The target was the mini-circle protein from Luteococcus.

Target sequence: MSTDRILLEFTLTKFDELFELIGGAGDELANRRPSAQGANSLYAIGAHVLGMVRFWSCTTNRGVEVERDRDAEFTATGSVAELLERAAVERERFITDVVSVRAHSVPARKPEGRDEQWLVSCHGVLLHVFEEICQHLGHAELTRDLLRG

Starting nanobody, numbered sequentially: QVQLQESGGGLVQAGGSLRLSCAASGRTFRFWLVGWYRQAPGKEREFVATITGAGRTNYADSVKGRFTISRDNAKNTVYLQMNSLKPEDTAVYYCAALNVPIGLSGYLEELMDYWGQGTQVTVSS

The two are predicted to dock like this:
């Protein structure tokens, strides 16, 4: 059975909203951290989402190992324009990853130590990607508002 | 939901230049595949050029080297720069956009989610 097109479209819609939010903030605001302990900048949220999407859709579902520097995501800073260029590339890669698997297939490479119920299928993994993007979009919206206000 | 609005068409002498614009409203199409198509009177609509969200371009053989597709994501706009125009380029030019380019091994035209209303380009000899 093919991947649910509706899920893919919802996921990409929220992905696009996140990166449009980050793009609209500009370099200074996007790289500023809120004063709350452990809070992430908009830029770091974006960088983490790109790493997260690739980990679940490519490494987990397709079994293709890709280099990922998890720690760098949480402390990432840089040009918003370059981040948006990365986002465009990763968006196309994500679509390829989604259409390369069958929704009901078991993920090719489950992460060690993870046994969440959604890990039983590639579709479940993609639902988790959608869930994480929506959660991070909510964080980004509040972070932007806090930093402006 | 998304509206595409073309502009920049008109009358031009052979050898001249025009720049067409396709502006989107309603939602950003920064990451979308955007294309230009054209239709001359009495003929089928034909592919001209596409640009992906990542910036990769593709052109019809008849316009390679003369036309350039580009995007300005800050303005949510895609352009078609048309140089060295020929009378054969006379057509209504349409902008089209595709959010999720699944099934790219066929005619992209049949997959397009949104179409503009078109802008006339007339090249006089």
């Amino acid at each position: 059975m093919s991947t649910d097109r509706i899920l893919l479209e919802f996921t990409l819609t929220k992905f696009d909203e996140l990166f449009e939010l980050i793009g609209g903030a500009g370099d200074e605001l996007a790289n500023r951290r809120p004063s709350a302990q452990g809070a992430n900048s908009l830029y770091a949220i974006g960088a983490h989402v790109l790493g997260m999407v690739r980990f679940w859709s490519c490494t987990t579902n397709r079994g293709v190992e890709v280099e990922r520097d998890r720690d760098a995501e949480f402390t990432a800073t840089g040009s918003v324009a370059e981040l948006l260029e990365r986002a465009a590339v990763e968006r196309e890669r994500f679509i390829t990853d989604v259409v390369s698997v069958r929704a009901h297939s078991v993920p090719a490479r489950k992460p060690e130590g993870r046994d969440e119920q959604w890990l039983v299928s590639c579709h479940g993994v993609l639902l988790h990607v959608f869930e994480e993007i929506c959660q991070h979009l909510g964080h980004a919206e509040l972070t932007r508002d806090l930093l402006r206000g | 939901q998304v509206q595409l609005q073309e502009s920049g068409g008109g009358l031009v002498q052979a050898g001249g230049s025009l720049r067409l614009s396709c502006a989107a409203s309603g939602r950003t199409f920064r990451f979308w595949l955007v294309g230009w198509y054209r239709q001359a009177p009495g003929k089928e609509r034909e592919f001209v050029a596409t640009i992906t969200g990542a910036g990769r371009t593709n052109y019809a053989d008849s316009v390679k080297g003369r036309f350039t597709i580009s995007r300005d994501n800050a303005k949510n706009t895609v352009y078609l720069q048309m140089n060295s125009l020929k009378p054969e380029d006379t057509a209504v030019y349409y902008c089209a956009a595709l959010n999720v380019p699944i099934g790219l091994s066929g005619y992209l035209e049949e997959l397009m989610d949104y179409w503009g209303q078109g802008t006339q380009v007339t090249v006089s000899s």

Every structure and outcome described here was computed, and none was measured.

The first design was R56H+I102L. The binder's R56, in CDR2, formed a salt bridge with target E92, while I102, in CDR3, lay against target L8 and V99. Predicted affinity fell sharply relative to the start. No reliable binding mode emerged, so the effects of removing the charge and reshaping the aliphatic side chain could not be separated.

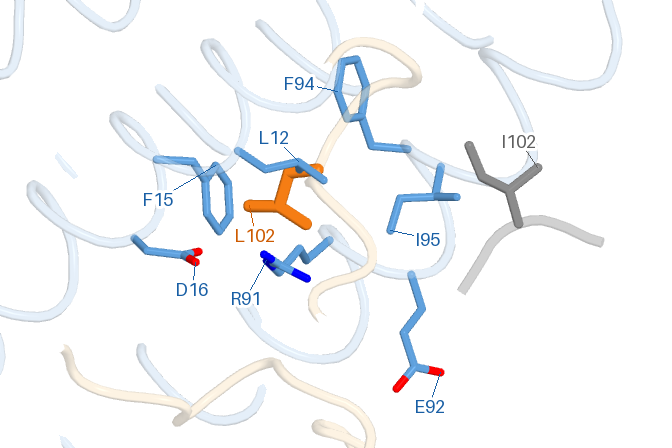
I102L laid onto the earlier pose near target L12, R91 and I95, with the old side chain gray, the new one orange and target residues blue. The close-ups each come from a single predicted structure, whose polar contacts are dashed; the description keeps to bonds found in a majority of the models.

R27V+I102L paired the same leucine with a mutation of CDR1 residue R27, which grazed target T13. Predicted binding was reduced. The complex was too uncertain to reveal why, and the start remained the running best.

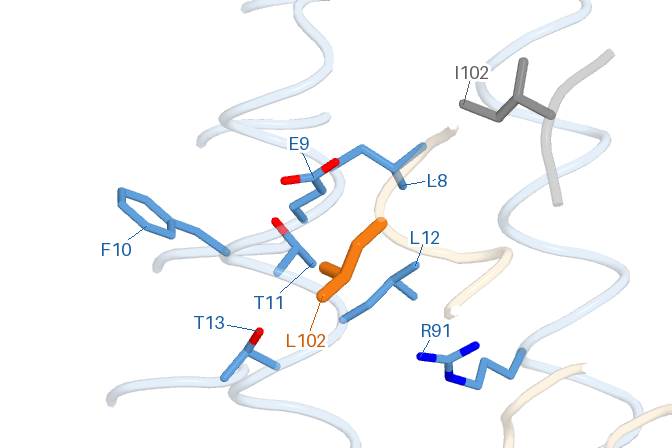
I102L laid onto the earlier pose, with target L8, E9 and L12.

In T28S+E110G, T28 of CDR1 had rested against target E20 and hydrogen-bonded to it, whereas E110 of CDR3 had no stable partner. This design outperformed the start in silico and became the running best. S28 kept both interactions, suggesting that the hydroxyl sufficed without threonine's methyl group. G110 stayed off the target, and the contacts did not explain the gain.

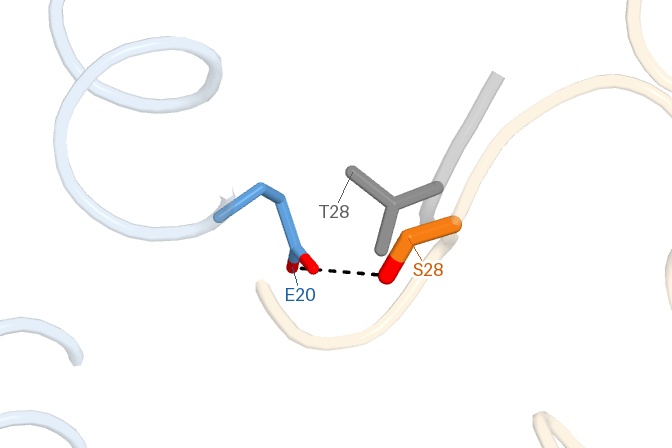
T28S beside target E20.

G53N+R56Q altered two CDR2 residues: G53, which lightly touched target A88 and E92, and R56, the salt-bridge partner of E92. Predicted affinity dropped steeply, and the binder could not be placed reliably. A side chain at position 53 may have crowded the loop against the target helix, although the charge at 56 was removed too.

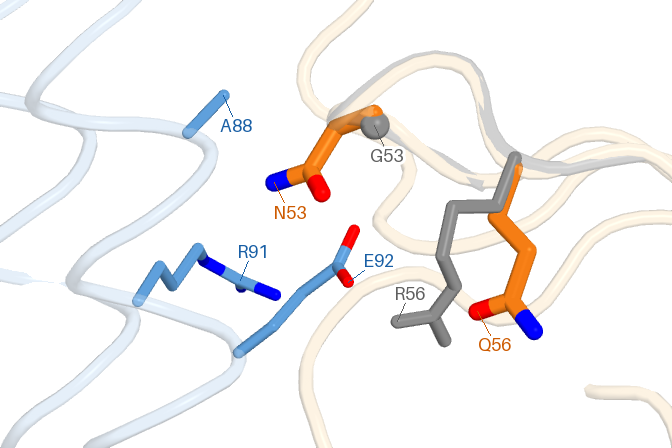
G53N+R56Q laid onto the earlier pose, with target A88, R91 and E92.

T52Y+G53V+V100R changed that glycine along with T52, hydrogen-bonded to target E92, and CDR3 residue V100, seated against target L8 and L12. The design was far inferior by the score and had no dependable pose. Extra bulk in CDR2 and a charge facing two leucines were both plausible causes.

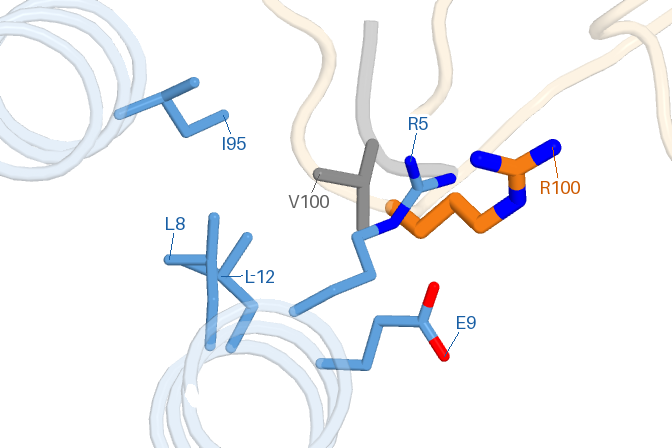
V100R laid onto the earlier pose among target R5, L8, L12 and I95.

N99F+E109A lay within CDR3, where N99 made backbone and side-chain hydrogen bonds to target R91 and E109 had no lasting contact. Predicted binding was greatly reduced against the running best. Without a trustworthy model of the complex, the cause was unresolved.

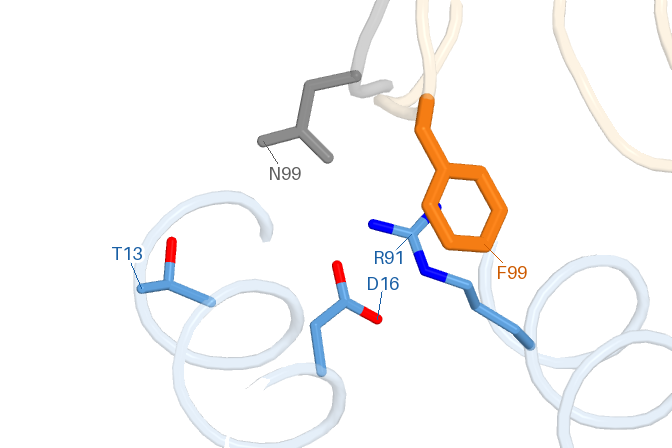
N99F with target T13, D16 and R91.

I102L+G103D+L108N also lay in CDR3. In the running best, I102 leaned on target V99, while G103 and L108 made no persistent contact. Predicted affinity rose, and all three mutations were carried forward. L102 only brushed target R5, L8, I95 and V99, and D103 and N108 found no partner, so no single mutation could be credited. The salt bridge from binder R56 to target E92 disappeared, implying that it was dispensable here.

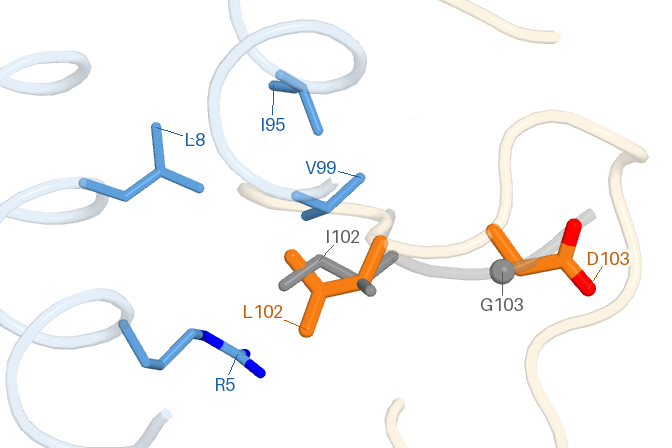
I102L+G103D with target R5, L8, I95 and V99.

Next came A54R+N99D+L102W. A54, in CDR2, sat against target A88, V89 and E92, with a backbone hydrogen bond to the last; N99 bonded to target R91, and L102 made its light contacts. The design underperformed badly in silico, yielding no credible pose. Arginine may have been too large for the alanine's site, but its effect was not isolated.

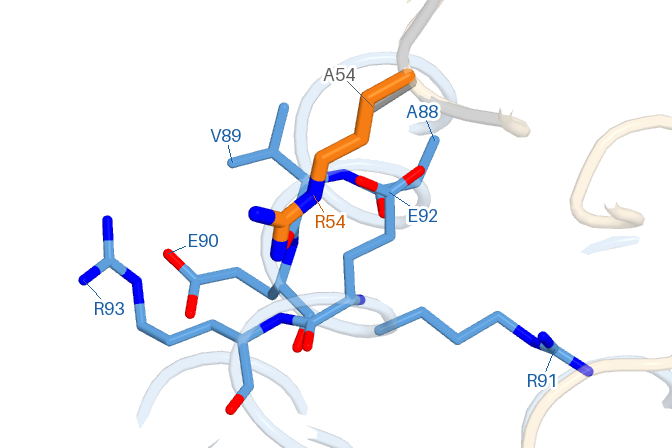
A54R laid onto the earlier pose, with target A88, V89 and E92.

F31I+R56K replaced R56, by now only grazing target E92, and CDR1 residue F31, which contacted target D16, F19, A87, A88 and R91 and made a backbone hydrogen bond to R91. Predicted affinity fell far below that of the running best. The binder adopted another pose, with I31 disengaged and K56 near the like-charged target R93. Losing the ring probably removed an anchor.

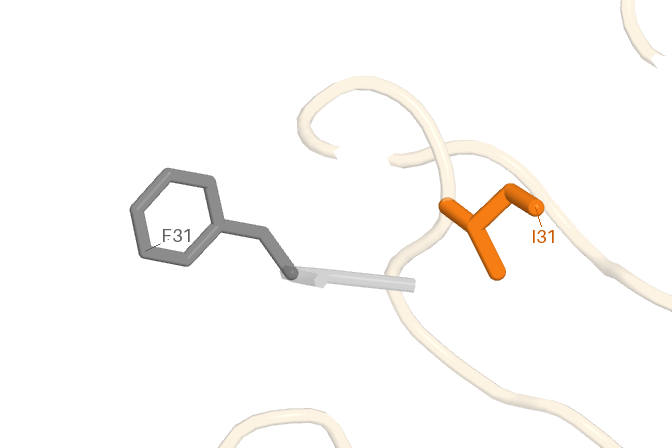
F31I, with the old binder laid onto the new pose.

S28D+G53E put carboxylates in place of S28, hydrogen-bonded to target E20, and G53, close to target A88 and E92. Predicted binding was reduced. The pose changed and neither new residue held a contact, consistent with repulsion by the two target glutamates.

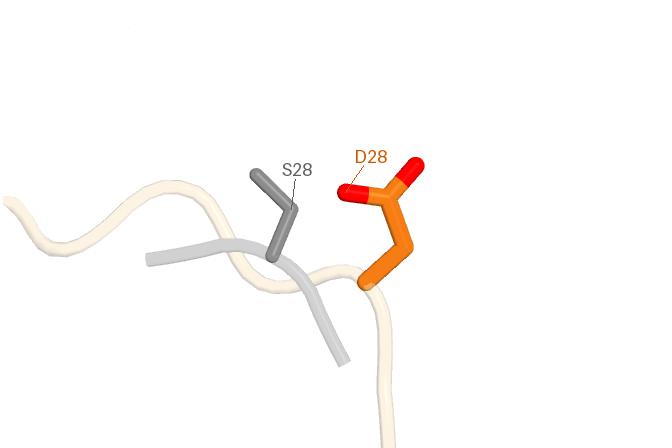
S28D, with the old binder laid onto the new pose.

F31W+L104W enlarged both the extensively packed F31 and CDR3 residue L104, which just reached target E92. The result was markedly inferior by the score. W31 retained the old contacts and added target L84 and a hydrogen bond to E20, while W104 met target E92 and I95 and hydrogen-bonded to T96. However, binder R30 lost its salt bridge to target E20, which may have outweighed these additions.

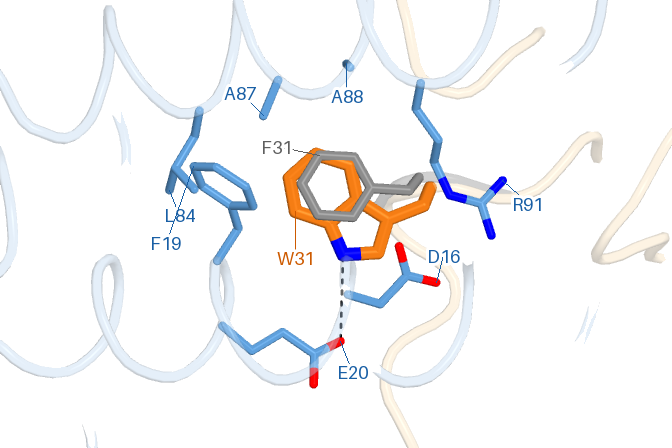
F31W among target D16, F19, E20, L84 and R91.

R30K+P101T changed that salt-bridging CDR1 arginine and a CDR3 proline that skimmed target I95. Predicted affinity fell. The binder was repositioned, and neither K30 nor T101 engaged the target steadily. Lysine may not have reproduced arginine's hydrogen-bonding geometry, or the loop may have needed proline's rigidity.

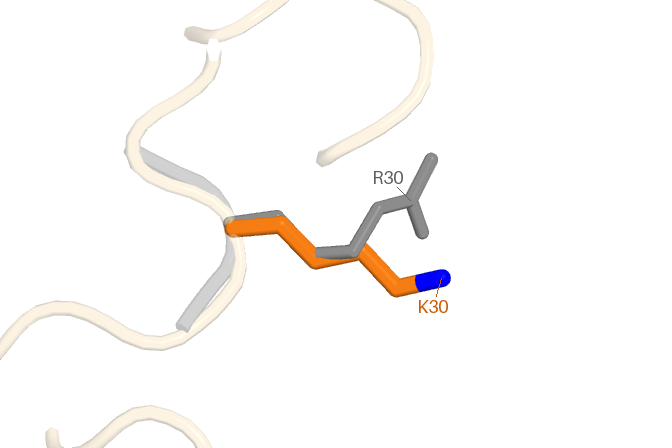
R30K, with the old binder laid onto the new pose.

F31Y+L104F added a hydroxyl to the ring lying between target F19 and A88 and replaced the leucine near target E92. It underperformed the running best in silico. In a different pose, Y31 had no stable contact and F104 lay against target E9 and F10. The hydroxyl may have fitted poorly, or F104 may have favored the other site.

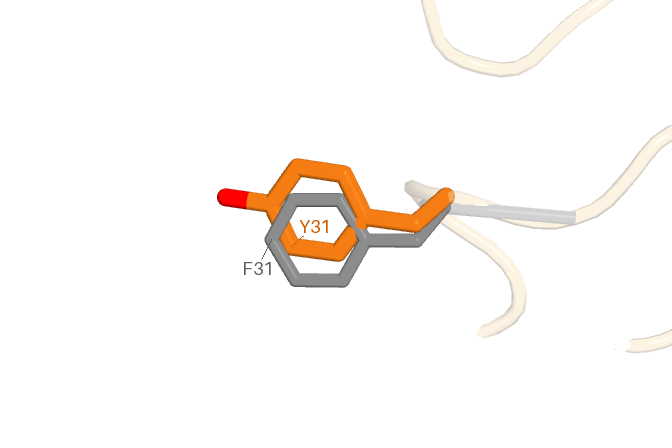
F31Y, with the old binder laid onto the new pose.

N99F+E109A was then applied to a running best that now included I102L+G103D+L108N. As before, N99 hydrogen-bonded to target R91 and E109 had no steady partner. This time predicted binding was improved, and both mutations were retained. F99 kept the backbone bond to R91 and spread over target E9, L12 and T13, while A109 stayed clear. Binder P101 settled against target I95, and V100 lost a contact with target E9. The aromatic packing plausibly helped, but the pair's benefit appeared to depend on the surrounding CDR3 sequence.

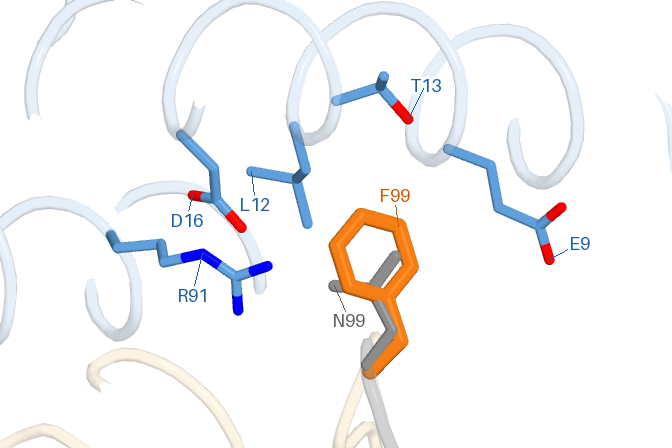
N99F with target E9, L12, T13, D16 and R91.

R30I+L102W replaced the arginine paired with target E20 and the leucine loosely touching target R5, L8, I95 and V99. Predicted affinity declined. W102 packed against target R5, L8 and V99, I30 reached target L84, and F31 gained target F15 and L84. Yet the salt bridge was gone, as were the hydrogen bonds from S28 to target E20 and from the G53 backbone to target E92, and V100's contact with target L8. Nonpolar packing apparently did not repay those losses.

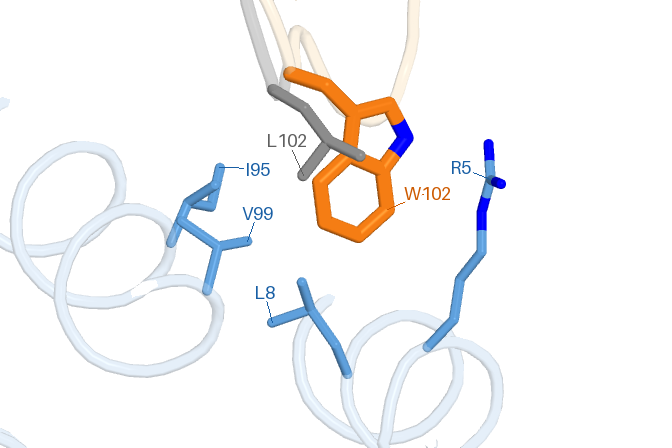
L102W with target R5, L8, I95 and V99.

R30K+G53P altered the same arginine and the glycine whose backbone bonded to target E92. The design was much inferior by the score. In a changed pose, K30 had no steady partner and P53 scarcely reached E92. Proline lacks an amide hydrogen and restricts the backbone, which may have compounded the lost salt bridge.

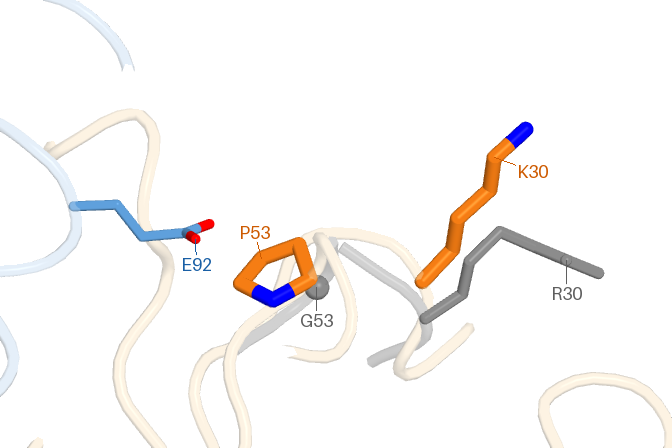
R30K+G53P near target E92, with the old binder laid onto the new pose.

S28R+F99L+V100I changed S28, bonded to target E20; F99, lying over target E9, L12 and T13; and V100, nestled among target R5, L8, L12 and I95. Predicted binding was strongly reduced. R28 touched target D16 and formed salt bridges with E17 and E20, and binder R27 replaced R30 as a partner of E20. L99 merely grazed target R91, while I100 contacted target E9 and L12. F31 also lost its backbone bond to target R91, and A54 its packing with target A88. The new ion pairs seemingly could not offset this widespread loosening.

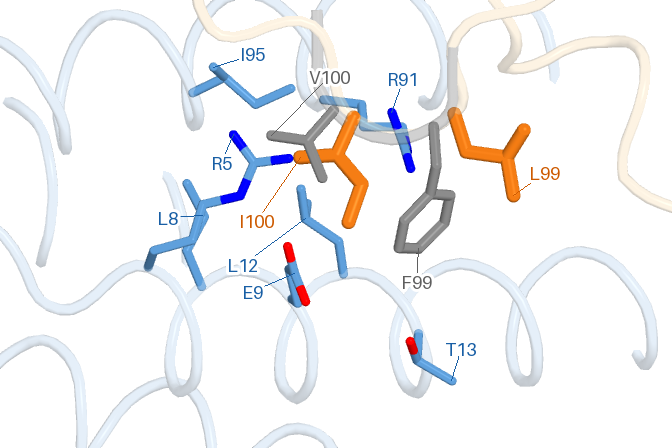
F99L+V100I with target L8, E9, L12, T13 and R91.

The best design overall was T28S+N99F+I102L+G103D+L108N+E109A+E110G, which far outperformed the start in silico and had a confidently modelled interface.

Final sequence: QVQLQESGGGLVQAGGSLRLSCAASGRSFRFWLVGWYRQAPGKEREFVATITGAGRTNYADSVKGRFTISRDNAKNTVYLQMNSLKPEDTAVYYCAALFVPLDLSGYNAGLMDYWGQGTQVTVSS

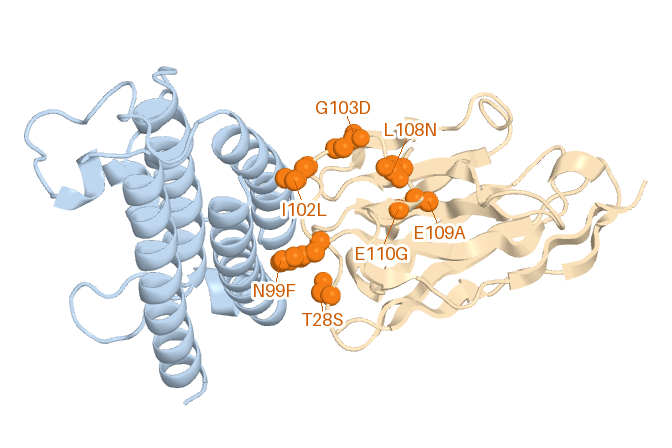
The final complex, with the target pale blue, the binder pale orange and side chains that differ from the start as orange spheres.

On this helical surface, the predictions favored a binder engaging with all three loops. In CDR1, that meant a small hydroxyl residue at 28 and arginine at 30, both directed at target E20, with phenylalanine at 31 among target D16, F19, A87, A88 and R91. In CDR2, the small T52, G53 and A54 supplied hydrogen bonds to target E92, and a salt bridge from R56 was not required. In CDR3, nonpolar F99, V100 and P101 covered the patch around target L8, L12 and I95, although N99F+E109A was favored only after I102L+G103D+L108N.

The predictions disfavored designs with bulk at binder positions 52 to 54, charge at 28 or 100, tryptophan at 102, or any tested replacement of R30, F31 or R56, though these mutations always came with others. Added contacts were not favored when they came at the cost of the salt bridge between binder R30 and target E20.